Target, a CARDB domain-containing protein from Streptomyces: MSQPGTATGTAGAADERWCEKVTVEFRNTGGAPARSGTVTFATHIIGGLGVDWGTVESTGPLPAPIDAGAARTGTYTVCVDAWRVPLGMHVETREVTAVSE

Starting design, an 84-residue minibinder: MKYYVFILRKNGKIEIWMVPKDASKKEKRKVFREMIKDLSKEERRRARKLFRKFLKDIEKGYLAYLSDGGFNIYFYSPENALIN

This is the structural model for those sequences.
């Protein structure tokens, strides 16, 4: 089920132009486990000529725990409201951040 | 624990490498090299240029971005106003 505020991964798989379905591999390169966390995505609405019409922030869970040196996969569907993305425009999630505890 | 995130997006795949903020520059470079190892020689050269800029301006939280026909790479700090 599509969720507004869900993190992005593999672009272009979603049927709707206002959504991205993505699979994201998170790699913990630290020496301590990442026990929980939140992933925040900034999704840009991109029009003709590459004009940025706006940015929508969404969140999703870090696929915790991620042991030291390990990787885990999160699958996310990131959507914005359909009215924000007219025909000829698309979404790109360009910024991602993660906070872990 | 706080992390810098190194992000590679290519051919619809996204990898996020979480790098402890207190990792040395040598350790950060090691992670970066591993992240880009399967890119073409030219793609690796472009990525290195952006990574050096990120390391130079690390406390400012600059988003380093490279787009080349489905290839994107980002480096940033979550504490800086990267998304805001």
């Amino acid at each position: 089920m599509s969720q507004p505020g869900t993190a992005t991964g593999t672009a272009g798989a979603a049927d709707e132009r206002w959504c991205e379905k993505v699979t994201v591999e998170f790699r913990n390169t630290g020496g301590a486990p990442a026990r929980s966390g939140t992933v925040t995505f900034a999704t840009h609405i991109i029009g003709g000529l590459g004009v940025d019409w706006g940015t929508v922030e969404s969140t999703g869970p870090l696929p915790a725990p991620i042991d030291a040196g390990a990787a885990r996969t999160g699958t996310y569907t990131v959507c914005v409201d359909a009215w924000r993305v007219p025909l000829g425009m698309h979404v790109e999630t360009r910024e991602v951040t993660a906070v872990s505890e | 624990m706080k992390y810098y995130v190194f992000i590679l997006r290519k051919n619809g795949k996204i990898e996020i490498w979480m790098v402890p903020k207190d990792a040395s520059k040598k350790e950060k470079r090691k992670v970066f090299r591993e992240m880009i190892k399967d890119l073409s020689k030219e793609e690796r050269r472009r990525a290195r240029k952006l990574f050096r800029k990120f390391l130079k301006d690390i406390e400012k939280g600059y988003l380093a971005y490279l787009s080349d026909g489905g290839f994107n790479i980002y480096f940033y700090s979550p504490e800086n106003a990267l998304i805001n």

The site spans two target strands, Val22 to Asn28 and Glu92 to Ser100, and the loop beginning at Thr29. The binder's second strand pairs with the first of these, with backbone hydrogen bonds running from binder Ile14, Ile16 and Met18 to target Glu25, Arg27 and Thr29. Their side chains meet a hydrophobic patch formed by target Val24, Phe26 and Val96. Tyr74 and Tyr76, on the binder's fourth strand, lie along the other target strand.

All structures and binding effects here are computed, and only experiments could confirm them. Each binder mutant is compared with the parent sequence, meaning the best-ranked design at that point.

## Mutant 1

Ile14→Tyr/Met18→Asn gives a predicted loss. In the parent sequence these residues sit toward opposite ends of the pairing strand, Ile14 against target Val24 and Met18 against target Phe26. The mutant cannot be placed reliably on the target, so its contacts are unknown. Tyrosine adds bulk and asparagine puts a short polar group beside an aromatic ring, and either could be responsible.

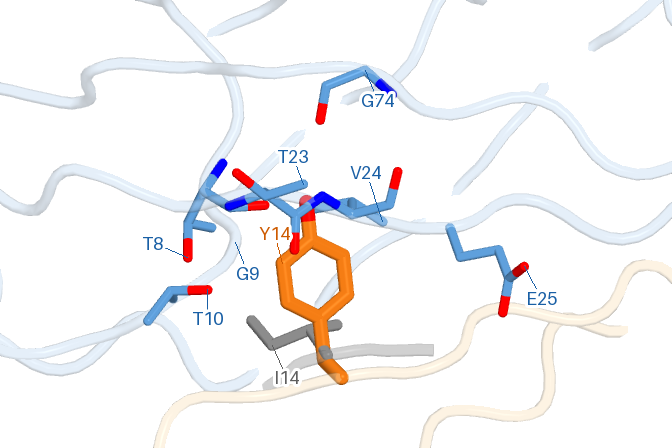
Ile14→Tyr, overlaid on the parent pose, with the old side chain in gray, the new one in orange and target residues, including Thr23, Val24 and Glu25, in blue. These views use one predicted model apiece and draw its polar contacts as dashes; the text counts only contacts that most of the models share.

## Mutant 2

Trp17→Tyr is predicted to bind worse. Binder Trp17 projects from the second strand and rests against target Arg27, a favorable arrangement for a broad aromatic ring and an arginine. No dependable binding mode emerges with tyrosine, whose smaller ring may cover the arginine less well.

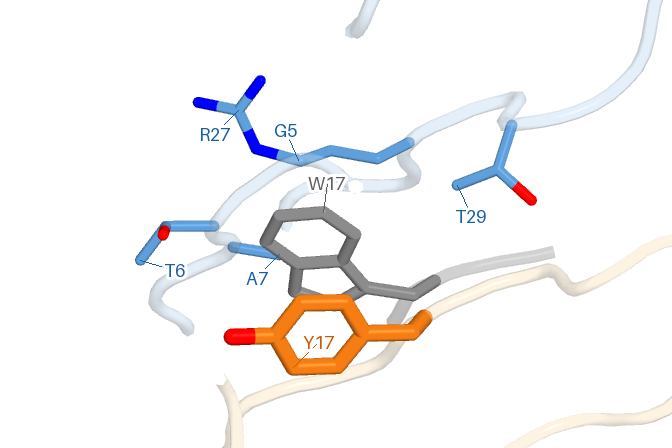
Trp17→Tyr near target Arg27, Thr29 and Gly5 to Ala7.

## Mutant 3

Trp17→Phe also scores below the parent sequence. The complex is too uncertain to show whether the contact with target Arg27 survives. Since phenylalanine and tyrosine both lose ground, the likely problem is removal of the large indole ring, more than anything about the tyrosine hydroxyl.

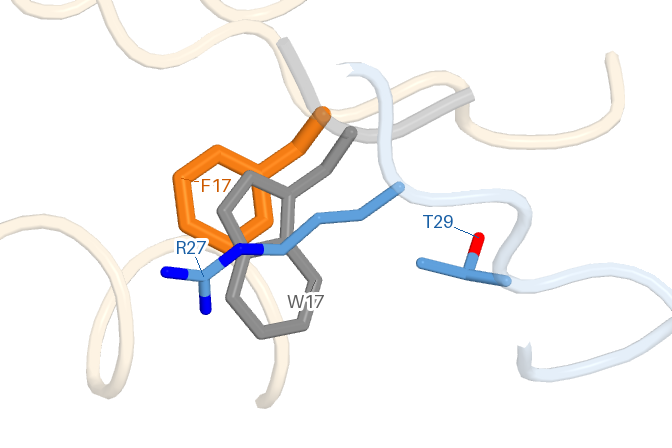
Trp17→Phe beside target Arg27 and Thr29.

## Mutant 4

With Ile16→Ser, predicted affinity decreases. Binder Ile16 occupies the middle of the pairing strand, touching target Val24, Phe26 and Val96 while its backbone bonds to target Glu25 and Arg27. The mutant has no well-defined placement. Serine could in principle keep the backbone bonds, but it is probably too small and polar to cover the hydrophobic patch.

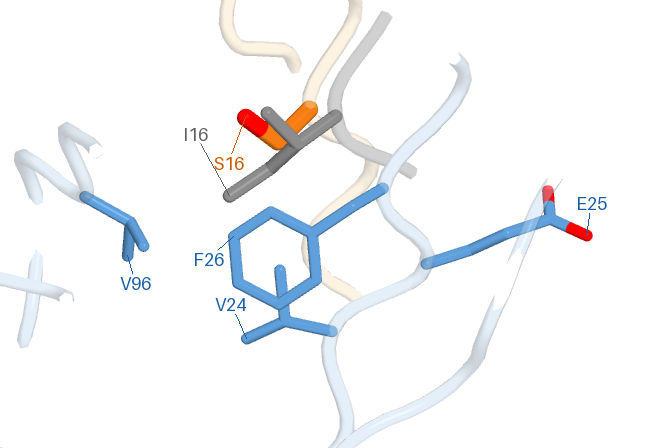
Ile16→Ser with target Val24, Glu25, Phe26 and Val96.

## Mutant 5

Leu63→Ile ranks about the same as the parent sequence and is not kept. Leu63, in a binder loop, leans on target Glu95, whereas isoleucine makes no lasting contact. Binder Ile7 also loses its contact with target Val96. Neither interaction appears to contribute much in this background.

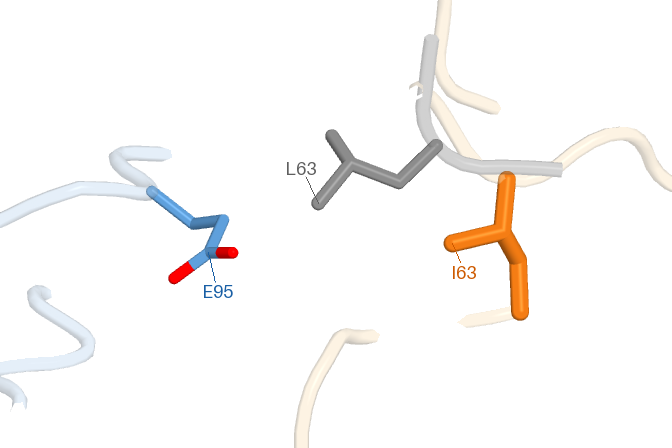
Leu63→Ile next to target Glu95.

## Mutant 6

Pro20→Tyr ranks worse. Binder Pro20 lies at the end of the second strand, close against Gly30 in the target loop, and with tyrosine the binder's position becomes uncertain. A compact ring that restrains the backbone may suit this close approach better than a large aromatic side chain.

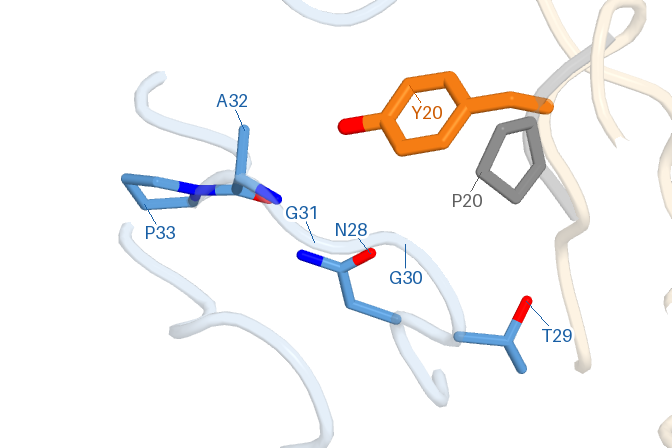
Pro20→Tyr, overlaid on the parent pose, with target Asn28 to Pro33.

## Mutant 7

The pair Ile14→Arg/Trp17→Phe brings a predicted loss. The original side chains meet target Val24 and Arg27, respectively, and the new ones cannot be located with confidence. Trp17→Phe is already unfavorable alone, so this result says little about arginine at binder position 14.

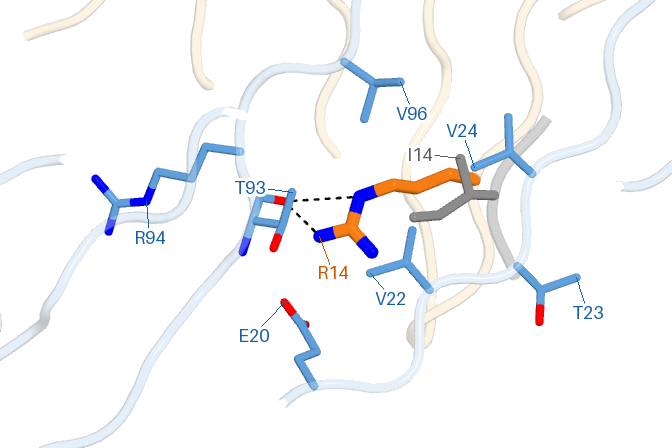
Ile14→Arg among target Glu20, Val22, Val24, Arg94 and Val96.

## Mutant 8

Met18→Glu/Tyr76→Phe is predicted to bind worse. In the parent sequence, Met18 contacts target Phe26, while Tyr76 lies over target Glu95 and Thr97 and hydrogen bonds to the backbone of target Val96. The mutant yields no trustworthy complex. It both introduces a charge at a hydrophobic contact and removes a hydroxyl, and this comparison cannot separate the effects.

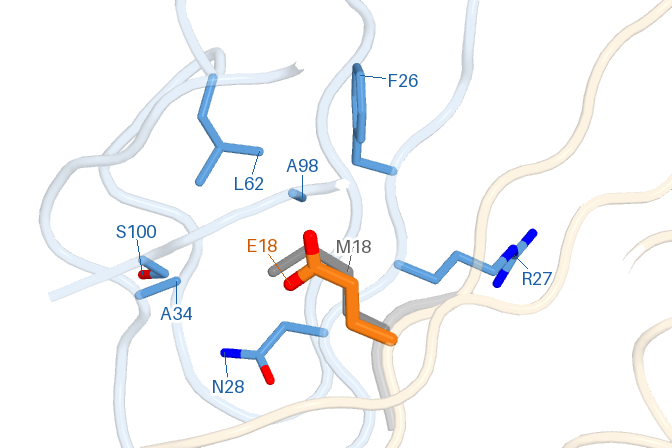
Met18→Glu, overlaid on the parent pose, near target Phe26, Ala34, Leu62 and Ala98.

## Mutant 9

Met18→Glu alone scores below the parent sequence. The binding mode is again unresolved, so this substitution is enough to do harm with binder Tyr76 intact. Methionine offers target Phe26 a flexible nonpolar chain, whereas a carboxylate there would probably have to shed water with little in return.

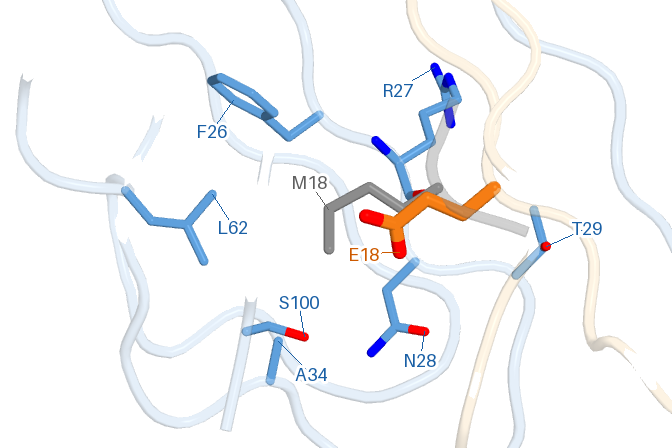
Met18→Glu with target Phe26 to Thr29, Ala34 and Leu62.

## Mutant 10

Predicted affinity decreases for Lys2→Arg/Glu15→Thr/Val31→Arg. In the parent sequence, loop residue Lys2 has no regular partner on the target, Glu15 sits near the like charge of target Glu25, and Val31 on the first helix touches target Thr29. The mutant's contacts cannot be assigned. Removing the charge repulsion would be expected to help, so the bulky arginine at position 31 is a plausible cause, though it is not tested alone.

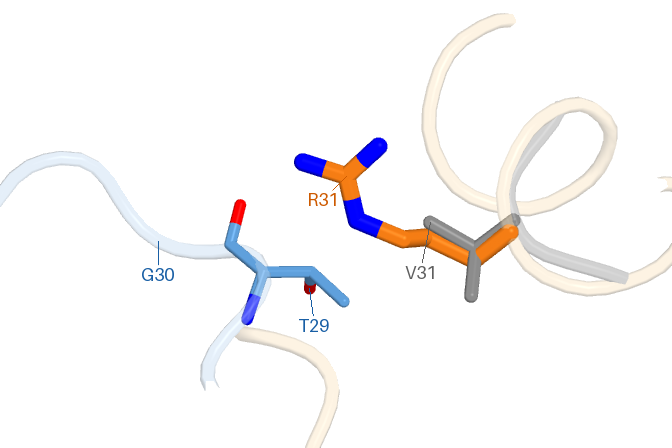
Val31→Arg, overlaid on the parent pose, beside target Thr29 and Gly30.

## Mutant 11

Trp17→Tyr/Leu66→Asp/Pro78→Tyr ranks worse. Binder Trp17 normally meets target Arg27, and binder loop residue Pro78 meets target Thr97, while Leu66 on the binder's third strand has no persistent target contact. No reliable complex is obtained. Trp17→Tyr could explain the loss by itself, leaving the other two effects unknown.

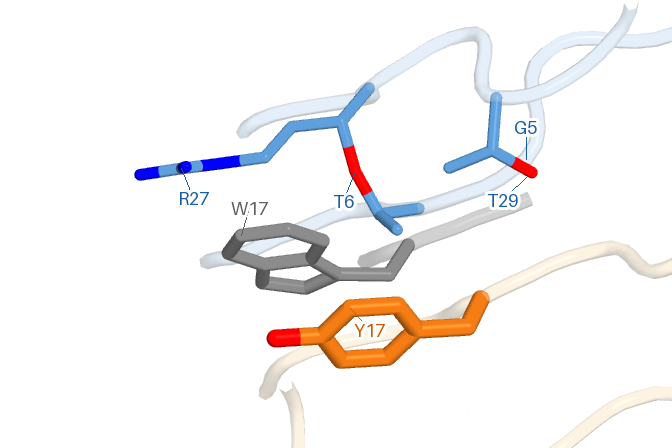
Trp17→Tyr with target Gly5, Thr6, Arg27 and Thr29.

## Mutant 12

Val5→Ile/Trp17→Val produces a predicted loss. Val5, on the binder's first strand, only grazes target Val96, Thr97 and Ala98, and the mutant's placement is too doubtful to show whether isoleucine reaches further. Valine at position 17 offers target Arg27 even less surface than the aromatic replacements do, making it the likelier cause.

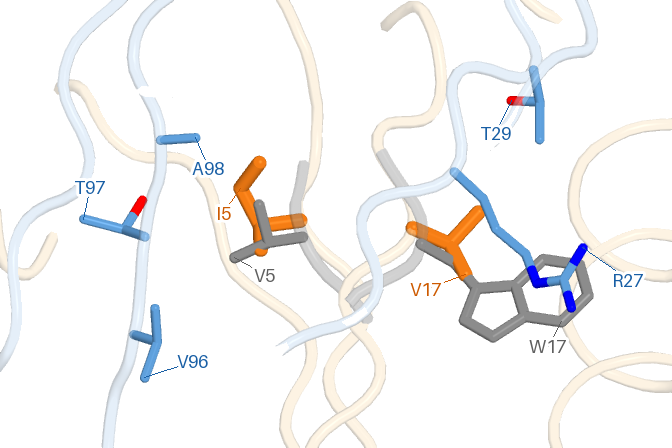
Trp17→Val and Val5→Ile with target Arg27, Thr29 and Val96 to Ala98.

## Mutant 13

Val5→Trp/Ile16→Gln scores below the parent sequence, and no clear binding mode remains. Glutamine puts a polar amide where binder Ile16 meets target Val24, Phe26 and Val96. Like the serine result, this is consistent with a need for a nonpolar side chain there. Tryptophan may also be too large for the space beside target Val96 to Ala98.

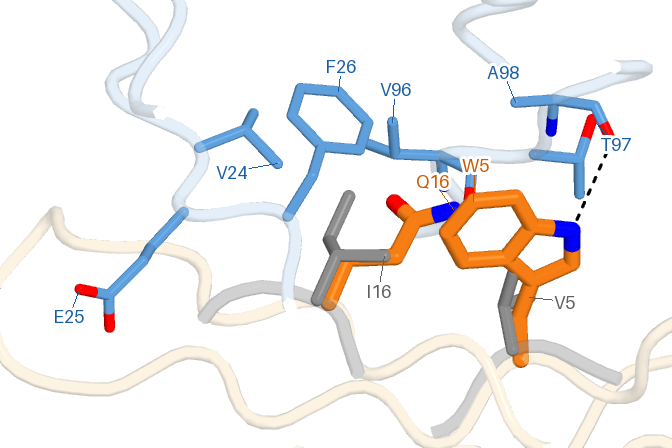
Ile16→Gln and Val5→Trp with target Val24 to Phe26 and Val96 to Ala98.

## Mutant 14

Val31→Ala leaves predicted affinity essentially unchanged and is not carried forward. The shorter side chain only brushes target Thr29, and binder Tyr76 loses its hydrogen bond to the backbone of target Val96. Close contact from this helix position seems dispensable.

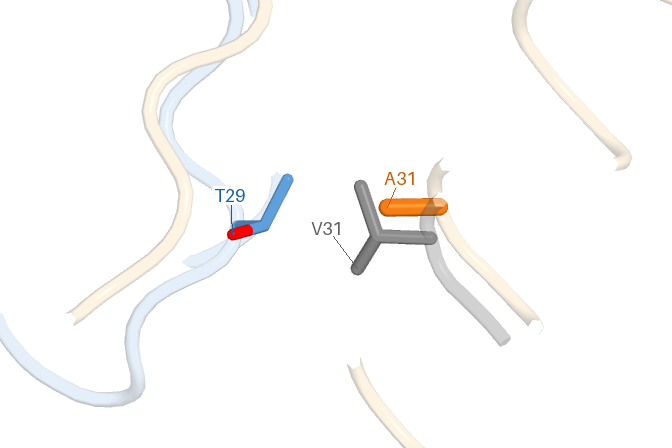
Val31→Ala beside target Thr29.

## Mutant 15

Phe71→Lys gives a large predicted gain, and this mutant becomes the parent sequence. Neither side chain at this binder loop position holds a consistent contact with the target. Elsewhere, binder Arg9 loses its salt bridge to target Glu20, binder Tyr74 no longer rests on target Arg94, and binder Tyr76 loses its bond to the target Val96 backbone. These contacts do not explain the gain. One possibility is that lysine suits a solvent-facing loop better than phenylalanine.

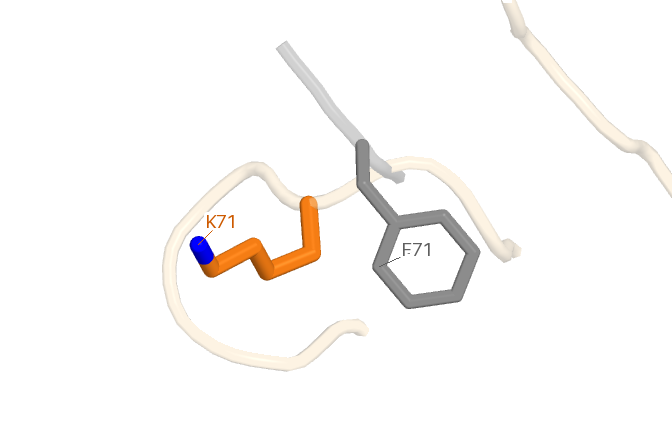
Phe71→Lys with the two binders superimposed and no target residue near enough to draw.

## Mutant 16

Ile7→Val/Glu15→Thr is predicted to bind better, and both substitutions join Lys71 in the parent sequence. Binder position 7, on the first strand, makes only glancing contact with target Val96 before and after. At position 15, threonine removes the negative charge near target Glu25 and settles against target Arg27. Binder Tyr74 also gains a hydrogen bond to the backbone of target Arg94 and a contact with target Glu95.

Relief of repulsion by a strand-favoring residue is the likeliest explanation, although neither substitution is isolated. Glu15→Thr is also present in mutant 10, where its companions or the earlier background may mask a benefit.

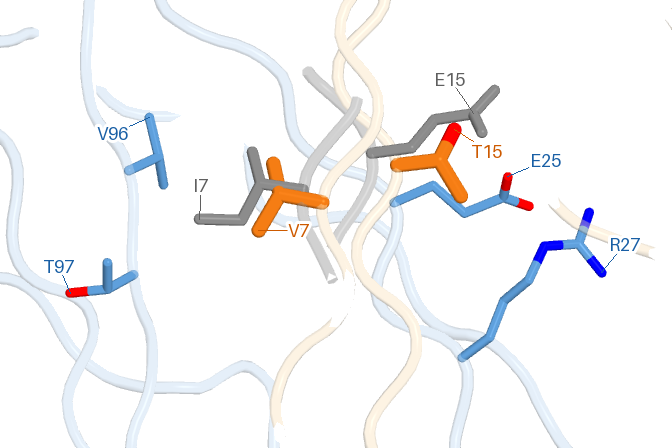
Glu15→Thr and Ile7→Val with target Glu25, Arg27, Val96 and Thr97.

## Mutant 17

Met18→Glu/Tyr76→Phe, repeated on the current parent sequence, ranks far worse. Before the change, binder Met18 touches target Leu62 and makes backbone bonds with target Arg27 and Thr29, while binder Tyr76 rests on target Thr97. Afterward the binder has no dependable position. The retained substitutions do not rescue this pair, and mutant 9 suggests that glutamate is at least partly responsible.

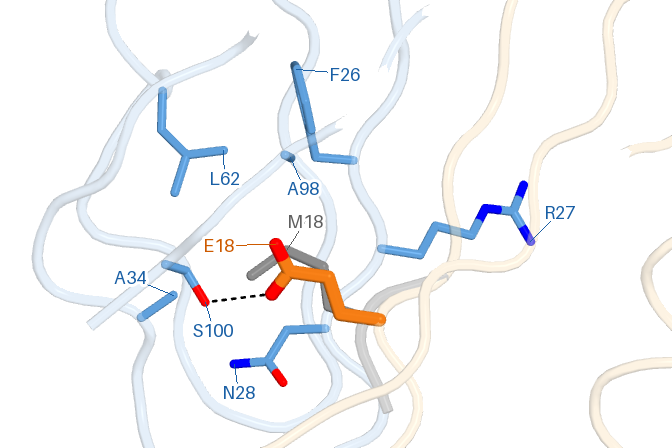
Met18→Glu surrounded by target Phe26, Asn28, Ala34, Leu62 and Ala98.

## Mutant 18

With Val5→Leu/Ile14→His/Leu66→Glu, predicted affinity increases, and all three are carried forward. Where binder Val5 scarcely reaches target Ala98, leucine sits against both Thr97 and Ala98. Histidine preserves the isoleucine's contacts with target Val24 and Val96 and its backbone pairing with target Glu25, and extends that pairing to target Thr23. Binder position 66 has no stable target contact in either form. Binder Met18 shifts from target Leu62 to target Phe26 and Arg27.

Fuller packing at position 5 and longer strand pairing are both plausible contributors, but no single substitution can be credited.

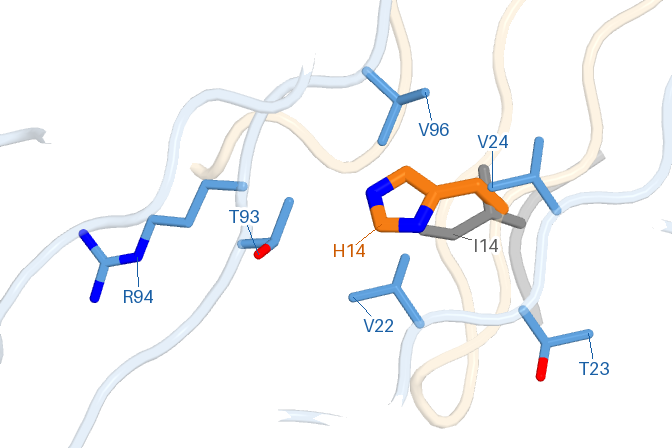
Ile14→His with target Val22 to Val24, Thr93, Arg94 and Val96.

## Mutant 19

His14→Thr/Trp17→Phe/Ile73→Phe scores below the parent sequence and is dropped. Threonine keeps the contact with target Val24 and the pairing with target Glu25, but gives up those with target Val96 and Thr23. Binder Phe17 still touches target Arg27 and Thr29, as tryptophan does, and position 73 on the binder's fourth strand stays without a steady partner. Binder Leu5 also loses contact with target Ala98, and binder Arg9 with target Arg94. The shorter pairing and the smaller ring at position 17 may both contribute.

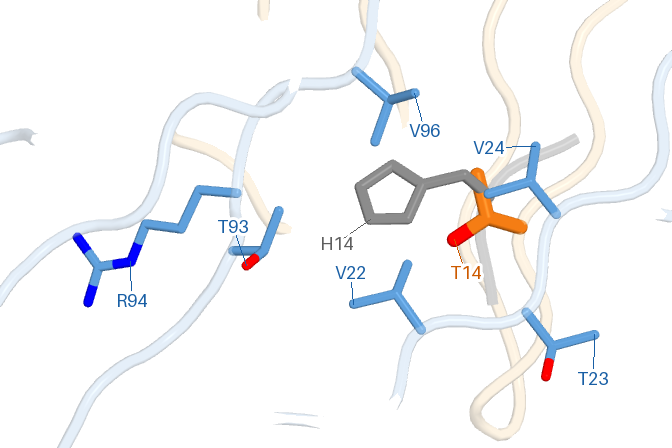
His14→Thr near target Val22 to Val24, Thr93, Arg94 and Val96.

## Final design

The best design overall is mutant 18: MKYYLFVLRKNGKHTIWMVPKDASKKEKRKVFREMIKDLSKEERRRARKLFRKFLKDIEKGYLAYESDGGKNIYFYSPENALIN

It carries Val5→Leu/Ile7→Val/Ile14→His/Glu15→Thr/Leu66→Glu/Phe71→Lys and is predicted to bind far better than the starting design, with a confidently modelled interface. In this complex, binder Lys71 does reach the target, lying against Arg94 and Glu95 and forming a salt bridge with the latter. Further salt bridges join binder Lys13 to target Glu25 and binder Glu34 to target Arg27.

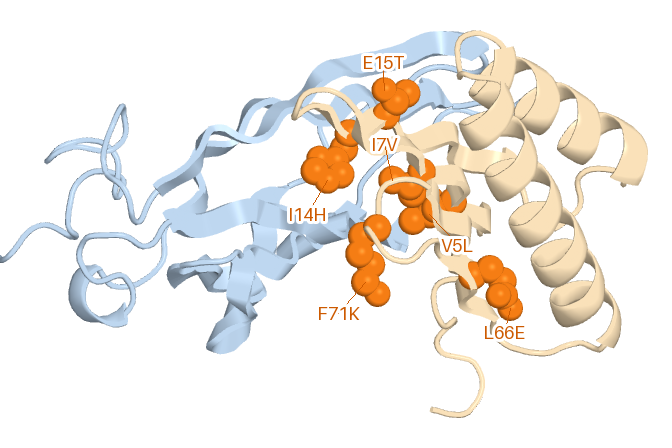
The whole final complex, with the target in pale blue, the binder in pale orange and side chains that differ from the start as orange spheres.

For this target, the predictions favor a binder strand that pairs with the target backbone from Thr23 to Thr29 and covers the adjoining hydrophobic patch. On the binder, that means nonpolar isoleucine at 16 and methionine at 18, the full tryptophan ring at 17 against target Arg27, and compact proline at 20. Lysine is strongly preferred to phenylalanine at 71, although the reason is uncertain. With support only from combined substitutions, the predictions also favor histidine at 14, neutral threonine at 15 near target Glu25, and leucine at 5 reaching target Thr97 and Ala98. Binder Tyr74 and Tyr76 line that same target strand, but neither is tested alone.

Isoleucine at binder position 63 and alanine at 31 make little predicted difference. The changes the predictions disfavor are a small polar residue at 16, a negative charge at 18, a smaller ring at 17 and a bulky aromatic at 20.